# Designing a minibinder for a Succinivibrio helix-turn-helix protein

Target, a helix-turn-helix domain-containing protein from Succinivibrio: MYECSKLADNSKSVCPIARTVELIGGKYKAVILWHLKNETLRYSQLHRKISCATDKMLAQQLRELENDGLITRKVYPVVPPKTEYSLTQEGNLIIPVLEAMREFEEKFSGNKK

Starting binder, 71 residues: STADELAAARILKGVYDDPNGMDPDEYEAELRKKDSDAADDFKHYRLMYGDDGGIDKYIAKLEKKLAEEQQ

Backbone model:
């Protein structure tokens, strides 16, 4: 029997649903991953797509996503350095989940009208 | 690559350390006059190496990583 609500002390959740929420649950993490669907974005391009985020918050969320292995960062050896972001193979696995989230929201919002 | 990241960081540190160079704030301001996208990318790069404790610690981290990759 699978227990989705149980969390081990000082360790990652044993529930896959809870682990997934922890992985993408930052304020902008899901939105970042969505914008990287099928494309590589320069930081400035990504920030324009998420213009409500501060540079500090966006940088923090990008670092966390990179540390978790969902995105990769490429820094070009030019002055000033140019930084690009892409989904990893592992990061691409979340895209169908994000599509389902969008579909849920569209139906949920439509039902509230 | 690690080597590309290290090259970029070393070039930028040279800009800071040049007696006739610019500090990071001055450099960002000059970039913003010409290319706001480049200025935004530079500000982001500053935040990223700042989280590693500054450009010197960031360079040291990359040097260690590159040495490990060449073993």
């Amino acid at each position: 029997m699978y227990e989705c609500s149980k969390l081990a002390d000082n360790s990652k959740s044993v529930c896959p649903i809870a682990r997934t929420v922890e992985l993408i649950g930052g304020k902008y993490k899901a939105v970042i991953l969505w914008h990287l669907k099928n494309e590589t974005l320069r930081y400035s391009q990504l920030h324009r797509k998420i213009s409500c985020a501060t540079d500090k918050m966006l940088a923090q969320q990008l670092r966390e996503l990179e540390n978790d292995g969902l995105i990769t960062r490429k820094v070009y050896p030019v002055v000033p350095p140019k930084t690009e972001y892409s989904l990893t193979q592992e990061g691409n696995l979340i895209i169908p989940v994000l599509e389902a989230m969008r579909e849920f929201e569209e139906k949920f919002s439509g039902n509230k009208k | 690559s690690t080597a590309d990241e290290l090259a970029a960081a070393r070039i930028l540190k040279g800009v800071y350390d040049d007696p006739n160079g610019m500090d990071p704030d001055e450099y960002e301001a000059e970039l913003r006059k010409k290319d706001s996208d480049a200025a935004d990318d530079f500000k982001h790069y500053r935040l990223m190496y700042g989280d590693d404790g500054g450009i010197d610690k960031y360079i040291a981290k990359l040097e260690k990583k590159l040495a490990e990759e060449q073993q």

The target site includes helical residues such as Tyr43, Ser44, Asp55 and Arg63, strand residues such as Arg73, Val75 and Tyr85, and a proline-rich loop from Pro77 to Pro81. The binder meets it mainly with helices 1 and 3.

All structures and binding outcomes here are computed predictions, not measurements. Each design adds mutations to the best binder so far, called the template, and is compared with it.

## Design 1

Binder Asp4 rests on target Pro77. Binder His44 packs against target Tyr43, Ala59, Thr83 and Tyr85, and hydrogen-bonds to Tyr85. Assume D4E and H44W are introduced. Is binding predicted to drop?

Result: Yes, sharply. No reliable bound arrangement emerges. Tryptophan may be too large for the histidine's pocket, though the two mutations are not separated.

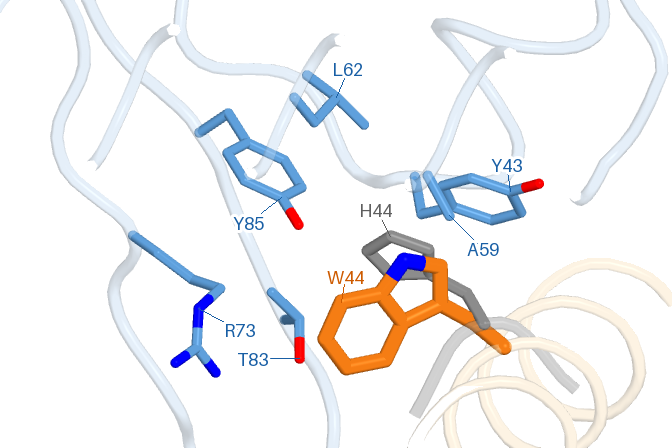
H44W beside target Tyr43, Ala59, Thr83 and Tyr85, with the old side chain gray, the new one orange and target residues blue. In every panel, a dashed line is a polar contact in that particular model; the text goes by what most predictions agree on, which may be fewer bonds.

## Design 2

Binder Tyr49, in helix 3, has no steady target contact. Is the binder predicted to be worse than the template after Y49H?

Result: No, it is predicted to bind better, and becomes the template. His49 hydrogen-bonds to target Arg73, and binder Ala7, Ile11 and Asp40 gain packing, while the salt bridge from binder Asp52 to target Arg63 disappears. The smaller ring may let the binder settle more favorably.

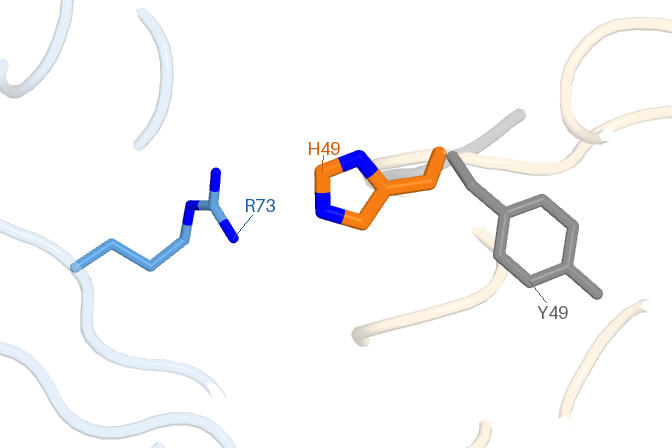
Y49H beside target Arg73.

## Design 3

Neither Val15, in binder helix 1, nor Met22, in a binder loop, steadily touches the target. How are V15I and M22L predicted to affect complex formation?

Result: Complex formation is predicted to be favored, and both mutations join the template. Ile15 only grazes target Val79, Leu22 makes no steady contact, and His49 loses its hydrogen bond. These contacts do not explain the gain.

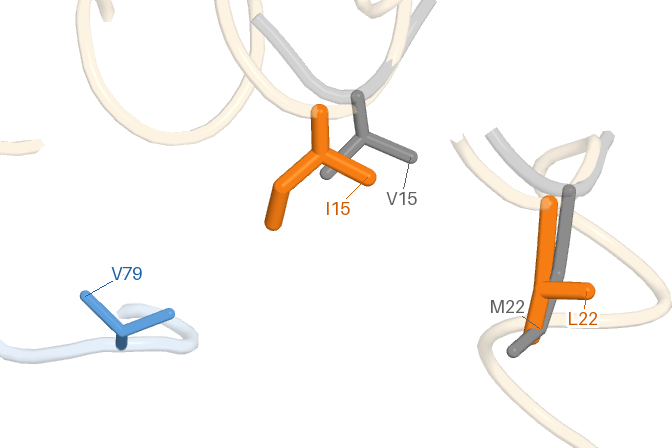
V15I and M22L, with target Val79.

## Design 4

Binder Glu26, Ser36 and Glu68, in helices 2, 3 and 4, lack steady target contacts. What is the expected binding outcome of E26Q, S36P and E68A?

Result: Probably unchanged binding, so the template stays. The replacements also stay off the target, which likely explains their tolerance.

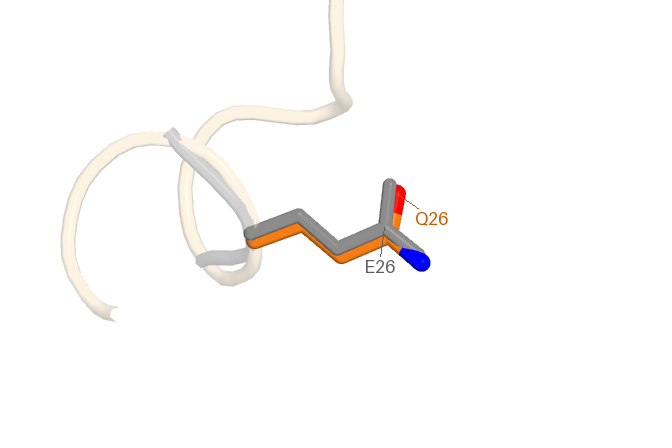
E26Q, with no target residue close enough to draw.

## Design 5

Binder Asp17, in helix 1, has no lasting target contact. Assume D17E is introduced. Is binding predicted to drop?

Result: No, it is predicted to stay level, and the mutation is not kept. Glutamate preserves the charge and finds no partner despite its longer reach.

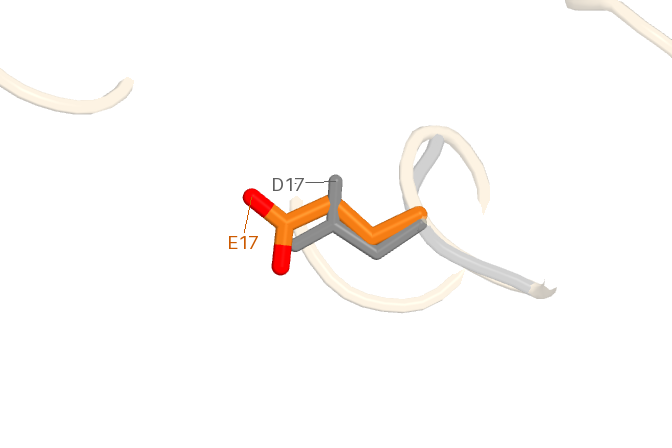
D17E, with no target residue nearby to draw.

## Design 6

Binder Ile11 packs against target Pro77, Val78, Val79 and Pro81. Binder Asp37 touches target Ser44 and forms a salt bridge with Arg48, while binder Asp40 lies against target Tyr43 and Ser44. Is the binder predicted to be worse after I11R, D37L and D40N?

Result: Yes, far worse. Arg11 hydrogen-bonds to the target's Pro77 backbone but packs only on Val79. Leu37 loses the salt bridge, and Asn40 merely brushes its neighbors. Putting a charge against the nonpolar loop is plausibly costly, but all three may contribute.

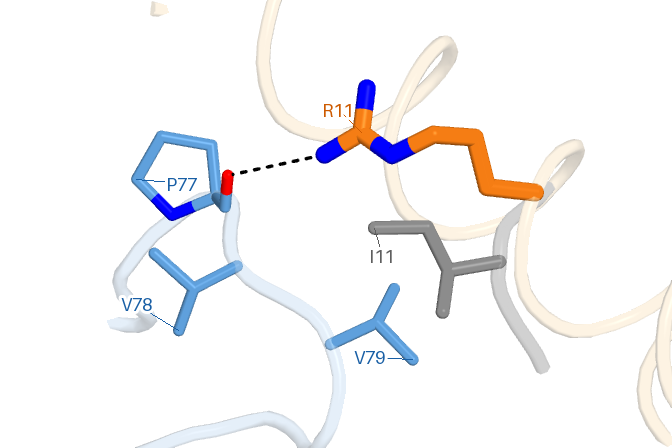
I11R beside target Pro77, Val78 and Val79, with the old binder laid onto the new pose.

## Design 7

Binder Ala7 touches target Pro77, and binder Ala8 touches target Val75, Pro77 and Pro81. Binder Asp37 pairs with target Arg48. How are A7M, A8Y and D37W predicted to affect complex formation?

Result: Complex formation is predicted to be strongly disfavored, with no dependable pose. The alanines probably let helix 1 approach the loop closely, leaving little room for bulk. Tryptophan also removes a charge, so the cause is unresolved.

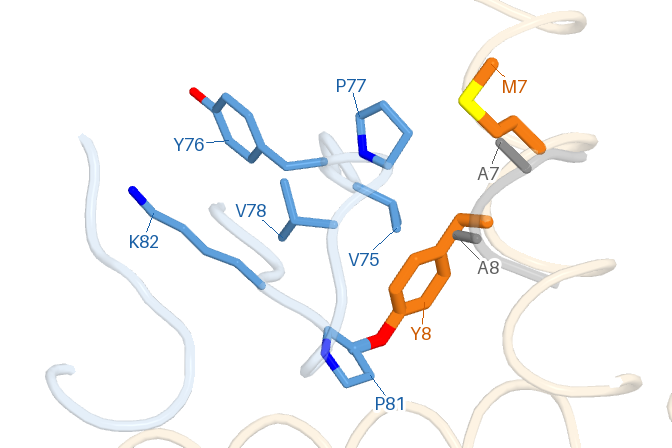
A8Y and A7M beside target Val75, Tyr76, Pro77, Val78, Pro81 and Lys82.

## Design 8

Binder Glu5, in helix 1, packs on target Val75. What is the expected binding outcome of E5N?

Result: Probably unchanged binding, and the template stays. The shorter Asn5 hardly reaches Val75, suggesting that this contact matters little. Binder His49 regains its hydrogen bond to target Arg73 without evident benefit.

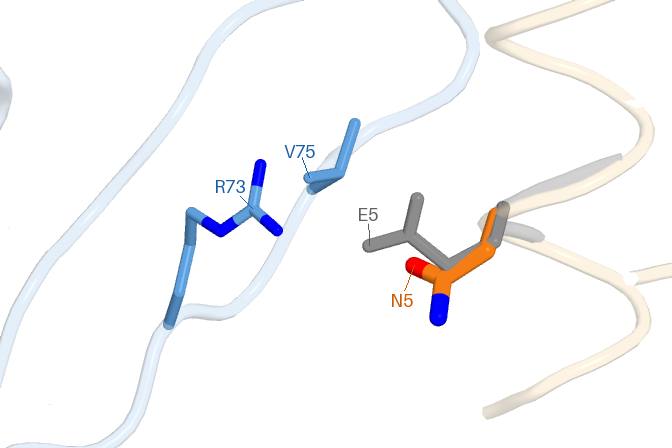
E5N beside target Arg73 and Val75.

## Design 9

Binder Asp37 and Asp41 form salt bridges with target Arg48 and Arg42, respectively. Binder Tyr45 packs on target Val75 and Pro81. Assume D37Q, D41H and Y45F are introduced. Is binding predicted to drop?

Result: Yes, steeply. Phe45 keeps the packing, and His41 adds contacts, including a hydrogen bond to target Ser44, but both salt bridges vanish. Removing both acids from this positively charged patch is a likely cause, although no mutation is isolated.

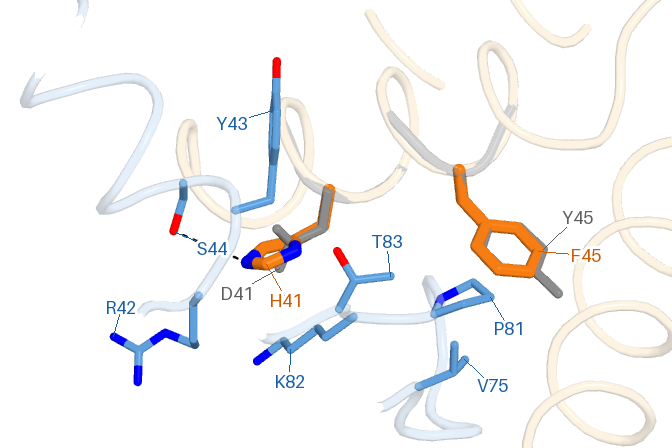
D41H and Y45F beside target Arg42, Tyr43, Ser44, Val75, Pro81, Lys82 and Thr83.

## Design 10

Binder Glu5 touches target Val75, and Leu31, in binder helix 2, touches target Pro80. Is the binder predicted to be worse after E5N and L31V?

Result: No, it is predicted to bind about the same, and neither is kept. Both shorter side chains only skim their partners, so these contacts appear peripheral.

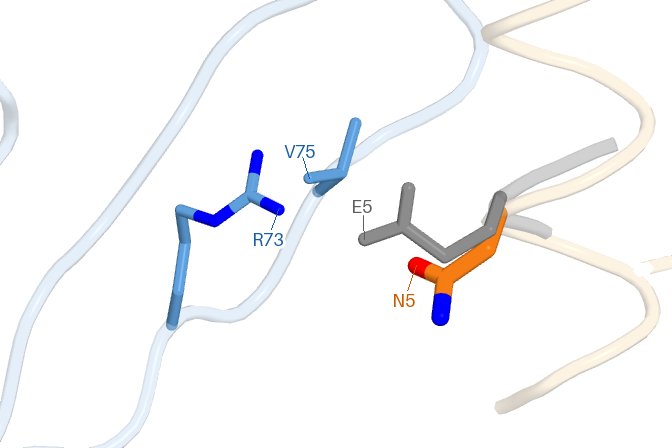
E5N with target Arg73 and Val75.

## Design 11

Binder Glu5 touches target Val75. Binder Leu47 packs on target Asp55 and Ala59, and its backbone hydrogen-bonds to Arg63. Binder Asp56, in helix 4, has no steady contact. How are E5N, L47I and D56K predicted to affect complex formation?

Result: Complex formation is predicted to be favored, and all three enter the template. Ile47 loses the backbone bond but adds packing on target Lys56, while binder Met48 and His49 re-engage target Arg73. Asn5 grazes target Val75, and the binder's new lysine has no steady partner. Since E5N alone leaves the prediction level, the branched isoleucine's fit or the charge reversal more likely helps.

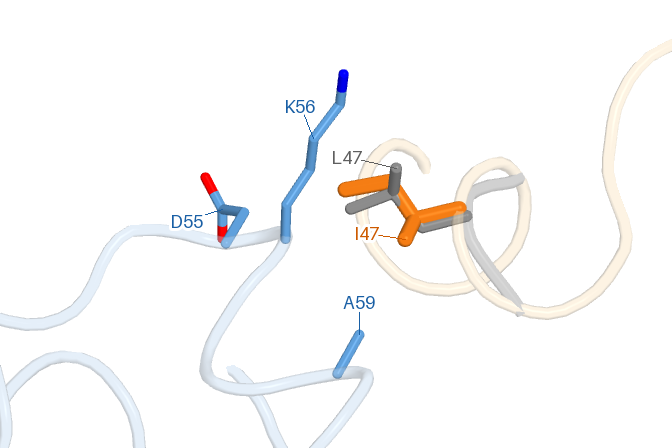
L47I beside target Asp55, Lys56 and Ala59.

## Design 12

Binder Asp4 rests on target Pro77. What is the expected binding outcome of D4L?

Result: Probably unchanged binding, so the template stays. Leu4 keeps the contact, and binder Ala8 picks up target Val75. This position apparently needs no charge and gains little from a nonpolar side chain.

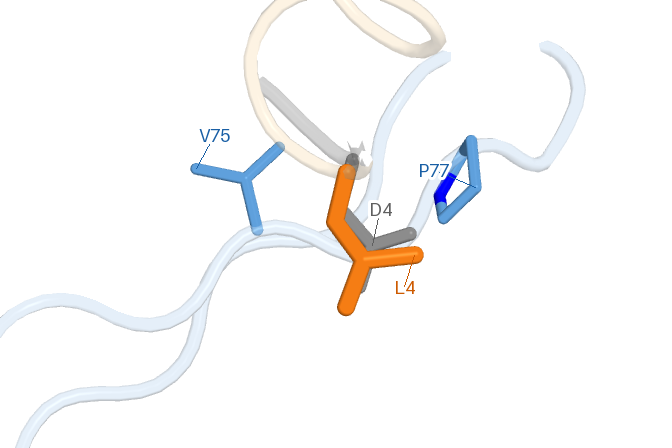
D4L beside target Val75 and Pro77.

## Design 13

Binder Asp37 hydrogen-bonds to target Ser44 and forms a salt bridge with Arg48. Assume D37N is introduced. Is binding predicted to drop?

Result: No, it is predicted to hold level, and the template is unchanged. Asn37 still packs on Ser44 and now hydrogen-bonds to Arg48. A neutral polar group of the same size seems sufficient, so this charge alone is unlikely to explain the earlier losses.

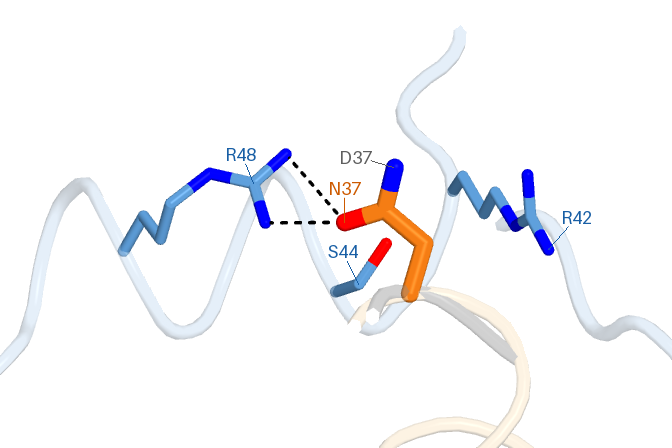
D37N beside target Arg42, Ser44 and Arg48.

## Design 14

Binder Ile11 covers target Pro77, Val78, Val79 and Pro81, while binder His44 fills the pocket of target Tyr43, Ala59, Thr83 and Tyr85. Is the binder predicted to be worse after I11L and H44S?

Result: Yes, much worse. Leu11 loses only Pro81, whereas the binder's new serine touches just Tyr43 and loses the hydrogen bond to Tyr85. The emptied pocket is the likelier cause, though I11L may contribute.

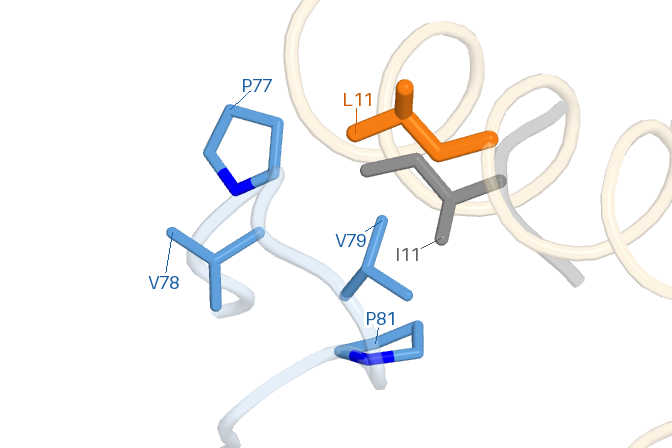
I11L beside target Pro77, Val78, Val79 and Pro81.

## Design 15

Binder Asp4 touches target Pro77, and binder Tyr45 lies against target Val75 and Pro81. How are D4F and Y45R predicted to affect complex formation?

Result: Complex formation is predicted to be heavily disfavored. The binder shifts: Phe4 has no steady contact, Arg45 retains only Val75, and binder Ala7 and Ala8 leave target Pro77. Arginine may substitute poorly for a ring on this nonpolar surface, but its effect is not separated from D4F.

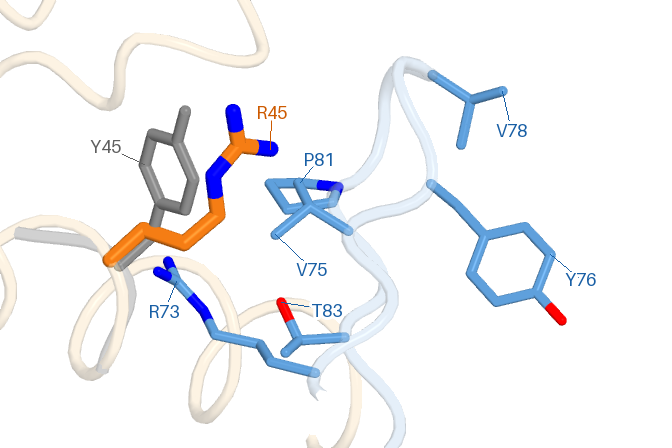
Y45R beside target Arg73, Val75, Tyr76, Val78, Pro81 and Thr83.

## Design 16

Binder Tyr45 packs on target Val75 and Pro81, and binder Met48 on target Ala59, Arg63 and Arg73. What is the expected binding outcome of Y45F and M48Y?

Result: Probably diminished binding, so neither is kept. Phe45 preserves its packing. Tyr48 hydrogen-bonds to target Glu66 and, through its backbone, to Arg63, but loses Ala59. A rigid ring may fit less well than flexible methionine, or the hydroxyl of binder Tyr45 may matter, since both designs with Y45F lose ground.

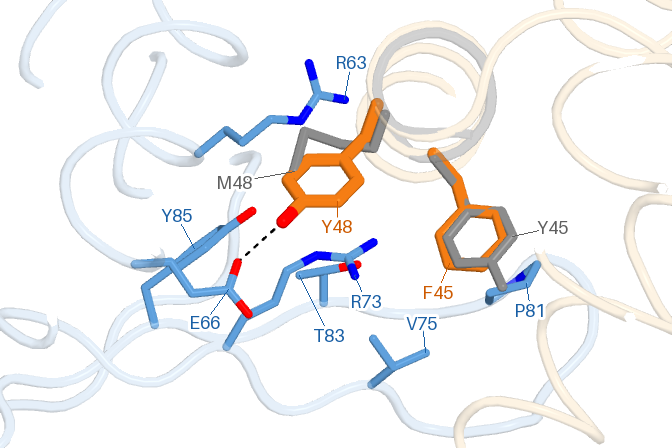
M48Y and Y45F beside target Arg63, Glu66, Arg73, Val75, Pro81, Thr83 and Tyr85.

## The best design

Design 11 is best overall, carrying E5N, V15I, M22L, L47I, Y49H and D56K. It has a confidently modelled interface and is predicted to bind far better than the starting binder.

Final sequence: STADNLAAARILKGIYDDPNGLDPDEYEAELRKKDSDAADDFKHYRIMHGDDGGIKKYIAKLEKKLAEEQQ

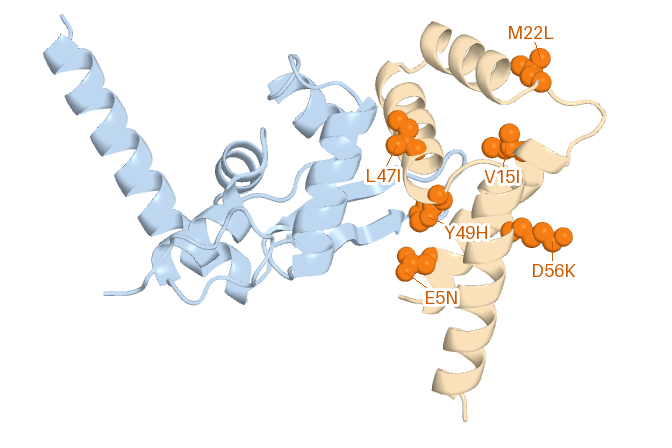
The final complex, with the target pale blue, the binder pale orange and side chains that differ from the start as orange spheres.

## What this target wants

The predictions favor a close nonpolar fit around the target's proline-rich loop: small binder residues at 7 and 8, isoleucine at 11, and aromatic rings at 42 and 45. Along binder helix 3, they favor His44 in the pocket by target Tyr85, Ile47 and Met48 over target Ala59, and histidine rather than tyrosine at 49.

The favored designs also keep binder Asp41 opposite target Arg42, binder Lys43 opposite target Asp55, and aspartate or asparagine at 37 opposite target Arg48. Binder positions 4, 5 and 31 tolerate some change.

The predictions argue against bulk at 7 and 8, arginine at 11 or 45, a much larger or smaller residue at 44, tyrosine at 48, and removing the acids at 37 and 41 together. These cautions come from combined mutations, so each remains an inference.